# Tuning a minibinder against Aeropyrum Pcc1

The starting design was a 90-residue minibinder lying across a strand and neighbouring helices of its target, the transcription factor Pcc1 from Aeropyrum.

Target: MSYRARLRLCLGTDSEAIYRSLEAEARQRGPSKGVVKLGMDDGCVVLHIRARDLAGLRAITNSFLLLIHASLAAISGSATRGEERGLKDKSPH

Starting design: SEIKITVQFGNNFQFEVEADEEEEDEEEEDELEEELRQILYDFLNAIEYMEHNGSAEAFYEILKESLKETPIDQSTVKRFQKRVKEIAKQ

Predicted starting complex, target first:
């Protein structure tokens, strides 16, 4: 069985939060149709997907793409006002 | 033989799909390549939606046929979004 996908997505400053969220989701899902391993590469999220058939590869890939998009939508909605922390000048010099 | 498709979309997105096939039948290779191409189309649709900041609900509707093997529904997506916001704030 030799179906593999590698996705590398450079999502800017959101990449780390999305990586952490997806890593938690990947650990909870278990390997029912295949295996997913996540990593970070130069600030980009990398997914390595292996499946036993093409239907599994497609389903797992699309599931993670859906979750990545949902992550971006959630973060963007939280930050649509420009800034939300009110951080002023913690380092006065 | 091995079938491999790599797509680079700008500097920010790369997708590579690969299948190891022991068959040399040209017709079987064509069918496999077409199925890999469908996976590529799903990826490109996702990228286009990310670039246009589309809603997660609309995105789910585009991909739902591809997701019928994976039981992710819109309520699951919304709960995931809430968790993502919490993680992004720490």
């Amino acid at each position: 069985m030799s179906y593999r996908a590698r996705l590398r997505l450079c999502l800017g400053t959101d990449s780390e939060a999305i990586y952490r969220s997806l890593e938690a989701e990947a650990r909870q899902r278990g390997p029912s149709k295949g295996v997913v391993k996540l990593g970070m590469d130069d600030g980009c999220v990398v997914l390595h997907i292996r499946a036993r058939d093409l239907a599994g590869l497609r389903a797992i890939t699309n599931s993670f793409l859906l979750l990545i998009h949902a992550s971006l939508a959630a973060i963007s909605g939280s930050a649509t006002r420009g800034e939300e922390r009110g951080l002023k000048d913690k380092s006065p010099h | 033989s091995e079938i491999k498709i790599t797509v680079q979309f700008g500097n920010n997105f790369q997708f590579e799909v690969e299948a190891d096939e022991e068959e040399e039948d040209e017709e079987e290779e064509d069918e496999l390549e077409e199925e890999l191409r469908q996976i590529l189309y799903d990826f490109l649709n996702a990228i286009e939606y990310m670039e246009h900041n589309g809603s997660a609900e609309a995105f789910y509707e585009i991909l739902k046929e591809s997701l019928k093997e994976t039981p992710i529904d819109q309520s699951t997506v919304k709960r995931f979004q809430k968790r993502v916001k919490e993680i992004a704030k720490q």

The binder's strand 2 paired with the target's S2–C10 stretch through backbone hydrogen bonds. Its helices 1 and 2 covered the long target helix running from L54 onward, and helix 3 reached across to target S21 and E25. All structures and mutation effects here were inferred from computer predictions, not measured. Each round mutated the best design so far, called the parent.

## The strand edge and nearby helices

Round 1 tried Q14L, V17D and L36W, and the prediction was a large loss in affinity. Binder Q14 had hydrogen-bonded to target R6, which a leucine side chain cannot do. Binder V17 had only grazed target R4 and A5, and binder L36 had grazed target L54. The variant could not be placed reliably, so a buried charge at 17 and crowding at 36 remained guesses.

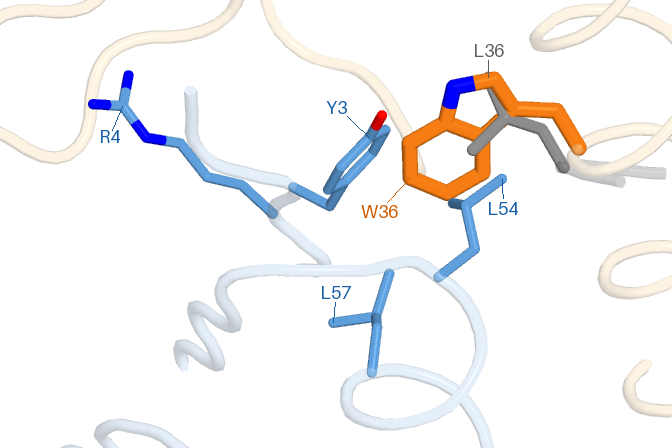
L36W near target Y3, R4, L54 and L57, with the old side chain gray, the new one orange and target residues blue. In every panel, a dashed line is a polar contact in that particular model; the text counts only contacts that most of the models share.

In round 2, F13I, E16D and L63F were predicted to reduce affinity compared with the parent. Binder F13 had rested on target L9, binder E16 had paired backbones with target R6, and binder L63 had brushed target N62. No trustworthy pose emerged. Aspartate suits strands poorly, which may have mattered, but the mutations could not be separated.

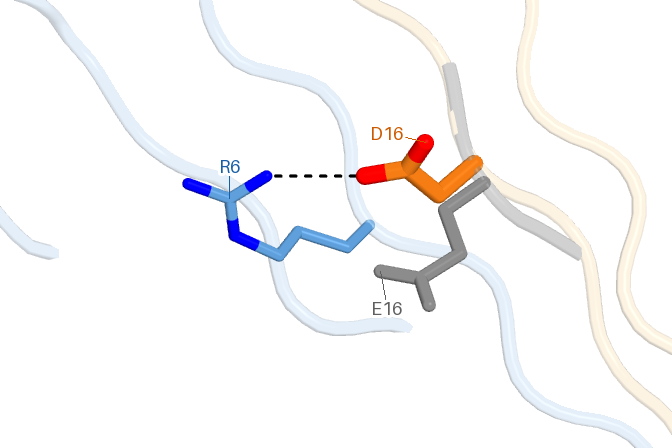
E16D beside target R6.

What V17L, L32I and K68E did in round 3, basically, was boost predicted binding. The longer leucine at binder position 17 settled against target A5, plausibly filling space that valine had left. Binder residue 32, in helix 1, switched from target Y3 to L54, while 68 made no lasting contact either way. Better hydrophobic fit was a reasonable reading, and all three went into the new parent.

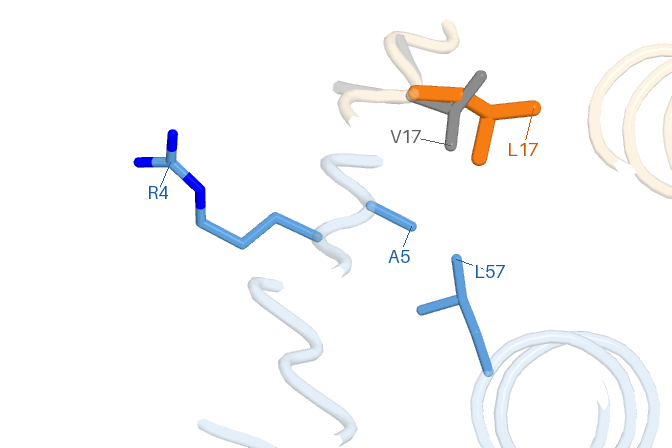
V17L with target R4, A5 and L57.

With L36M, A58N and A88L in round 4, the binder likely ranked alongside the parent. Binder M36 leaned on target L54 as leucine had, and position 58 stayed clear of the target. In helix 3, binder L88 kept target I75 and added A17. Contacts elsewhere came and went, perhaps cancelling out, and the parent was retained.

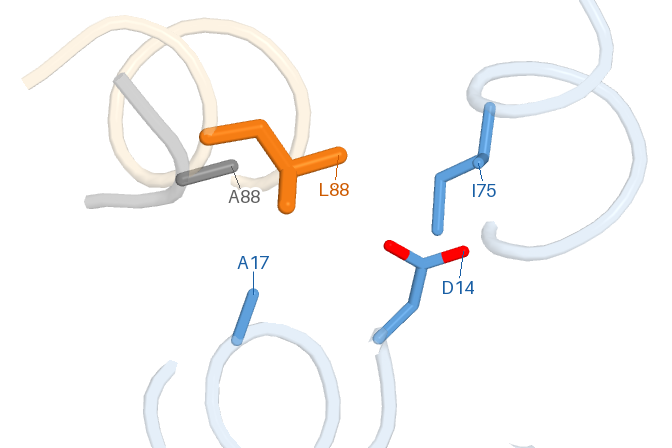
A88L with target D14, A17 and I75.

## Strand 2 and the helical flank

Round 5, with F15D and Q81I, gave a steep predicted loss in affinity. Binder F15 had sat against target L7 and T61, while binder Q81 had touched target A70 and A74 and hydrogen-bonded to the A70 backbone. There was no dependable pose to inspect, but a carboxylate would be costly to bury against leucine, and isoleucine cannot supply that side-chain hydrogen bond.

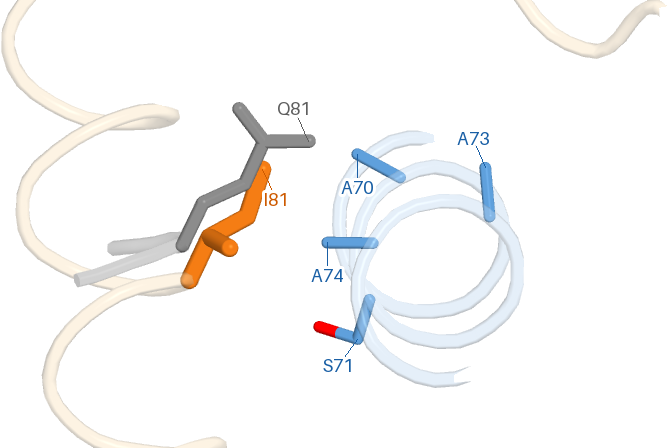
Q81I with target A70, S71, A73 and A74.

D20E and L63D, in round 6, were predicted to reduce affinity sharply. Binder E20 kept its backbone bond to target S2 and added a salt bridge to R4. In helix 2, however, binder L63 had been nestled against target N62 and L66, and aspartate held neither. Binder D42 also lost target N62, and binder Y60 lost target L66. Putting a charge into this packed patch probably outweighed the salt bridge.

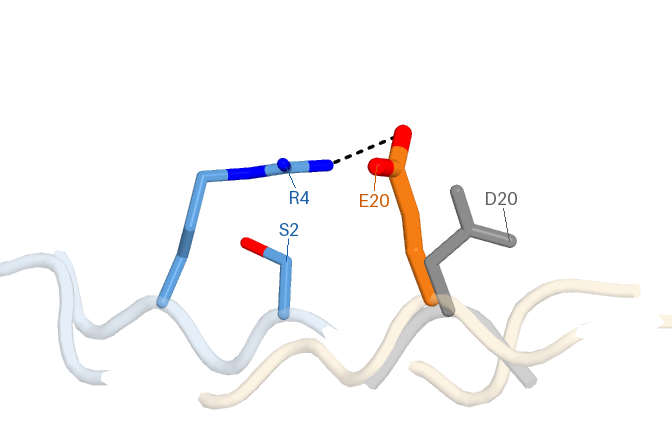
D20E with target S2 and R4.

In round 7, E16D, I47E and E48K cut predicted binding heavily. Binder E16 had been backbone-paired with target R6. In helix 1, binder I47 had lightly touched target L9, and E48 had no steady partner. The new pose was too uncertain to read. E16D had now appeared in two weaker variants, though never alone, and a charge replacing I47 was another suspect.

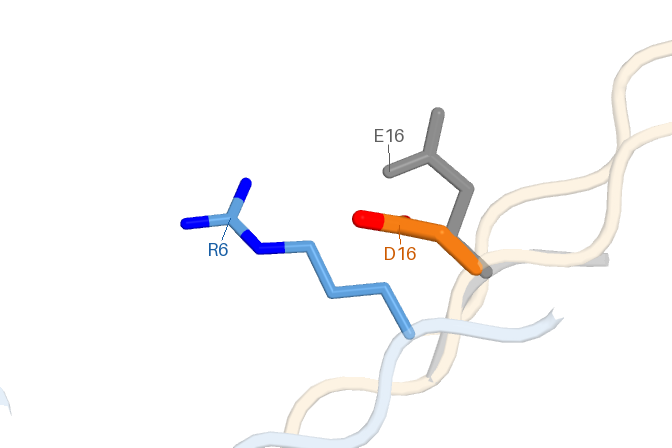
E16D next to target R6.

With F15N and R83K in round 8, the binder likely ranked far below the parent. Binder F15 had covered target L7 and T61, and binder R83 had formed a salt bridge with target E25. Again the pose was unreliable. Since lysine keeps the positive charge, the likelier problem was another small polar residue at position 15.

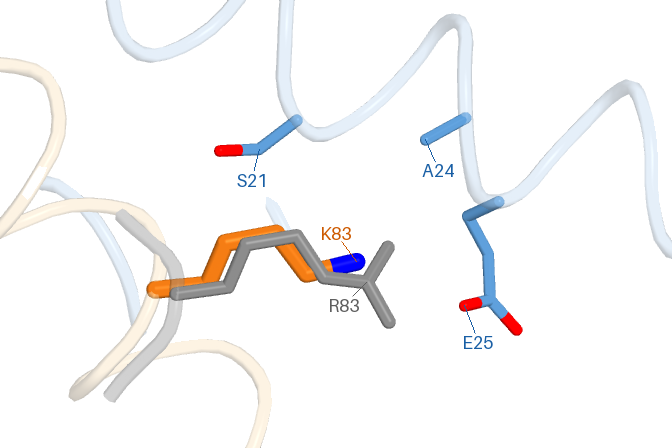
R83K with target S21, A24 and E25.

Round 9 combined F80W, Q81I and K85Q in helix 3, for a predicted loss in affinity. Binder W80 kept the phenylalanine's contacts with target S21, L22, E25 and L67, adding hydrogen bonds to S71 and the L67 backbone. Binder Q85 still touched target A74. Binder I81, though, lost both A74 and the hydrogen bond to target A70. That suggested glutamine was useful at 81, consistent with round 5.

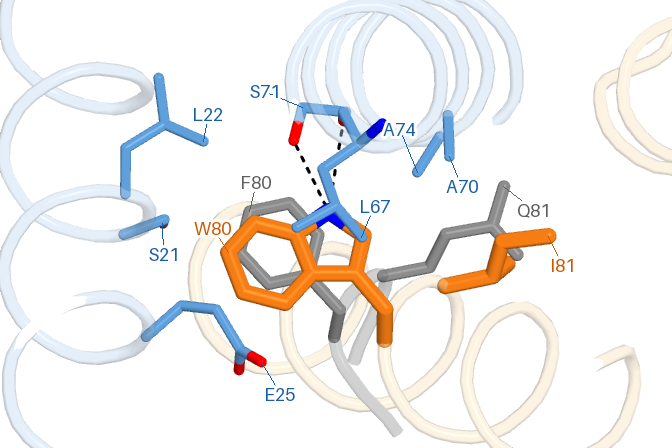
F80W and Q81I with target S21, L22, E25, L67, A70, S71 and A74.

In round 10, Q14S and F15L were predicted to enhance affinity greatly. Binder S14 gave up the hydrogen bond to target R6 but kept the backbone pairing with R8. Binder L15 stayed on target L7 and let go of T61. Elsewhere, binder S66 gained target R58 and binder F43 lost target L9.

The contacts alone did not explain the gain. Perhaps leucine let the strands sit together more comfortably while staying hydrophobic, unlike aspartate or asparagine. Neither mutation was tested alone, and both were carried forward.

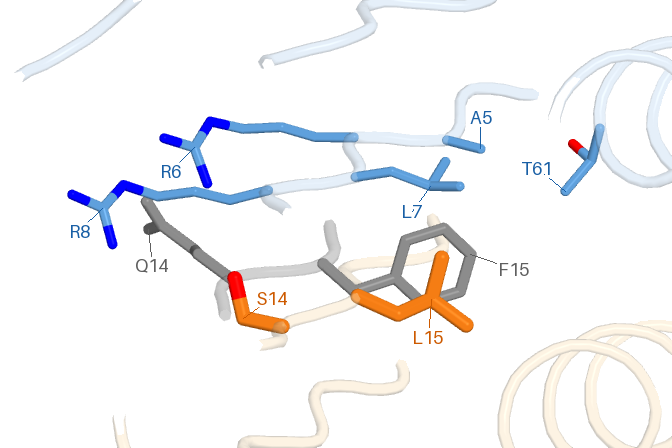
F15L and Q14S with target A5, R6, L7, R8 and T61.

## Along the target's long helix

What I39W and I87E did in round 11 was reduce predicted binding severely. Binder W39 kept target L57 and R58 and added T61, but its helix 1 neighbours suffered: D42 lost its hydrogen bond to target N62, F43 lost target L7, and A46 lost target L65. Binder E87 gained a salt bridge to target R20 but left S21. The bulky tryptophan may have levered helix 1 out of place.

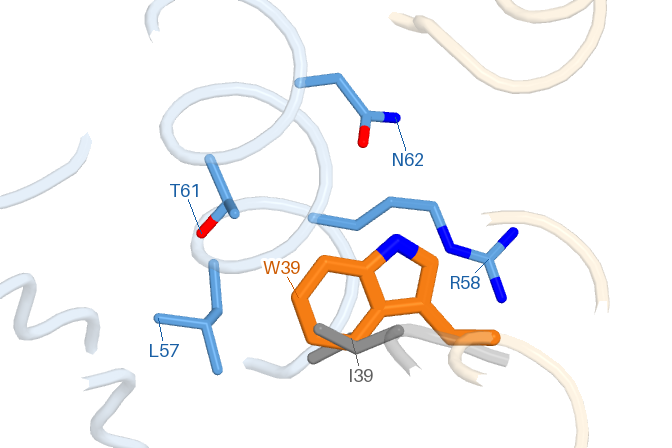
I39W with target L57, R58, T61 and N62, the old binder laid onto the new pose.

With I32M, I39L and S66W in round 12, the binder likely ranked far beneath the parent. Binder I32 had contacted target L54, and binder I39 had contacted target L57 and R58. Binder S66 had touched R58 and hydrogen-bonded to target N62. No credible pose resulted, though tryptophan in a serine's space looked the most disruptive change.

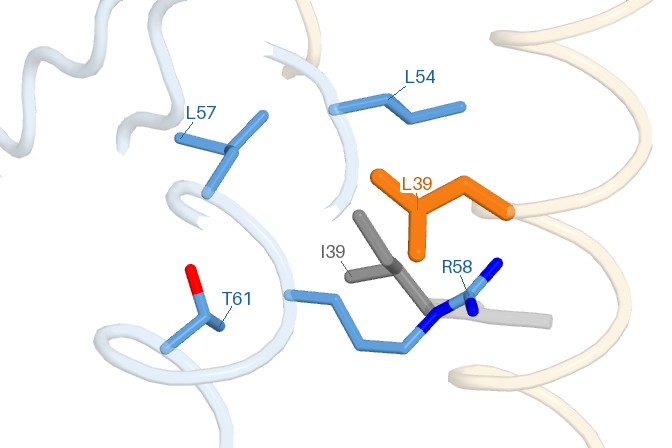
I39L with target L54, L57, R58 and T61.

Round 13 introduced E51Y and N53W, with a predicted drop in affinity. Neither binder position, at the end of helix 1 and in the following loop, had held the target steadily. Y51 still did not, while W53 gained a backbone-mediated hydrogen bond to target H69. These contacts left the drop unexplained.

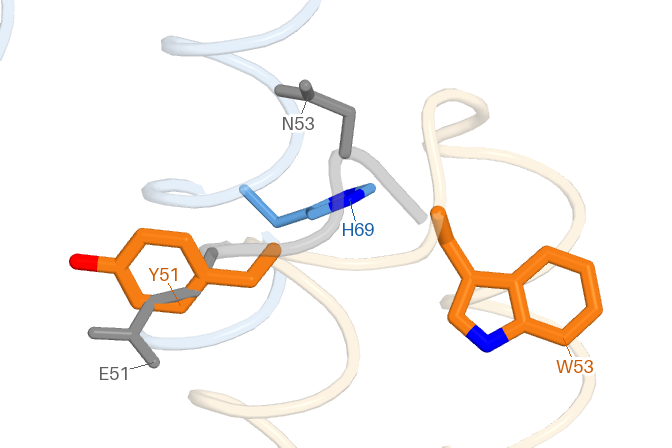
N53W and E51Y near target H69, the old binder laid onto the new pose.

G54A, L67G and R83K, in round 14, were predicted to weaken binding relative to the parent. Binder A54 kept its backbone's hydrogen bond to target H69, and K83 lost only a glancing touch on target A24. Binder L67 had lain on target N62 and S63, and glycine reached neither. Binder F59, L63 and S66 each shed a contact too, so glycine, a poor helix former, may have loosened helix 2.

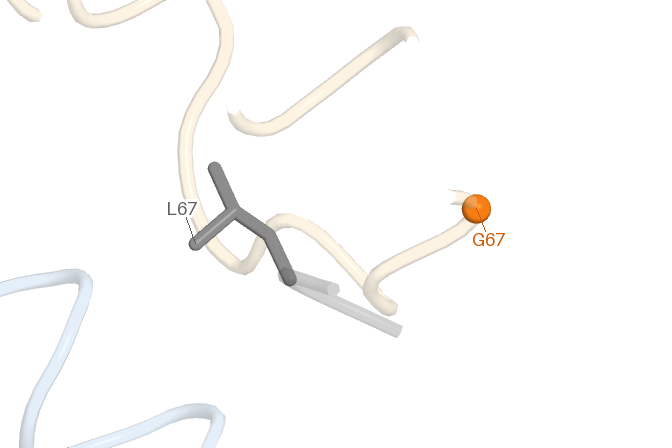
L67G, with the old binder laid onto the new pose and no target residue close enough to draw.

In round 15, N12Y and I32A reduced predicted binding by a wide margin. Binder Y12 kept the backbone bond to target C10 but lost the asparagine's packing against it. Binder A32 no longer reached target L54 and only skimmed Y3. Several helix 2 contacts also disappeared. Lost packing at either mutated site could have been responsible.

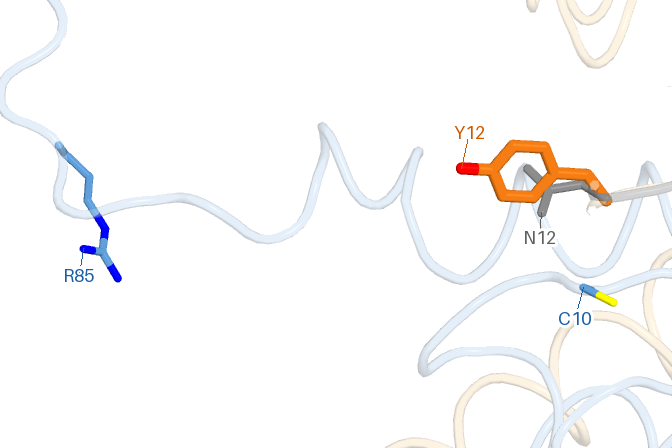
N12Y with target C10 and R85.

With A56P and P71N in round 16, the binder likely ranked above the parent. Binder A56 had only brushed target H69 and A70, whereas proline fitted against both and A73. Proline is often comfortable at the start of a helix, and here it may have added rigidity as well as surface. Binder loop position 71 made no steady contact before or after, although an indirect effect was possible. Both mutations were kept.

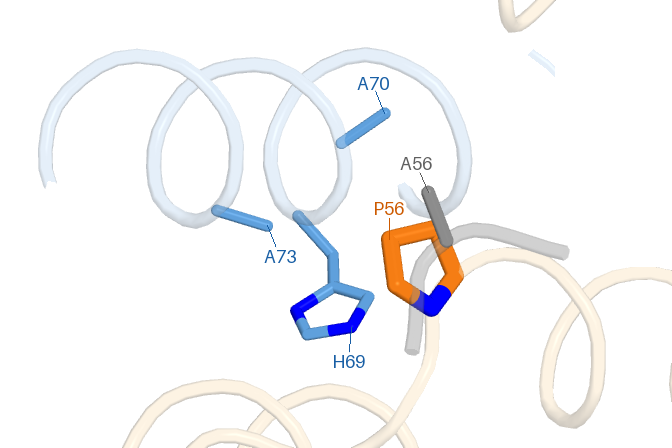
A56P with target H69, A70 and A73.

## The complete interface

The best design came from round 16 and carried Q14S, F15L, V17L, L32I, A56P, K68E and P71N. Its modelled interface was confident, and it was predicted to bind far better than the starting design.

Final design: SEIKITVQFGNNFSLELEADEEEEDEEEEDEIEEELRQILYDFLNAIEYMEHNGSPEAFYEILKESLEETNIDQSTVKRFQKRVKEIAKQ

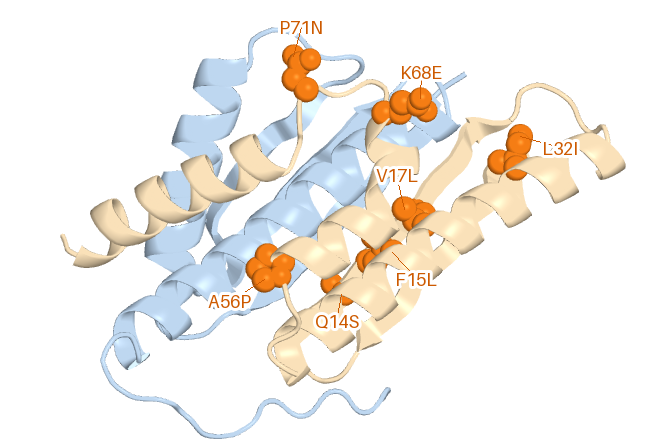
The whole final complex, target pale blue and binder pale orange, with side chains that differ from the start as orange spheres.

Because mutations came in groups, the preferences at single positions remained inferences. The predictions favored a binder strand paired with target S2–C10, with hydrophobic F13, L15 and L17 facing target L9, L7 and A5, and a small serine at 14. Along the long helix, they favored medium aliphatic residues at binder 32, 39, 63 and 67, over target L54, L57, N62 and S63. Binder F43, F59 and Y60 covered the patch around target L65 and L66, and P56 sat by target H69.

The favored polar groups were binder D42 and S66 at target R58 and N62, and binder Q81 at the target's A70 backbone. The predictions went against variants with polar or charged residues at binder 15 or 63, tryptophan at 39 or 66, or side chains cut back at 32 or 67. An extra salt bridge or hydrogen bond did not rescue designs that lost packing elsewhere.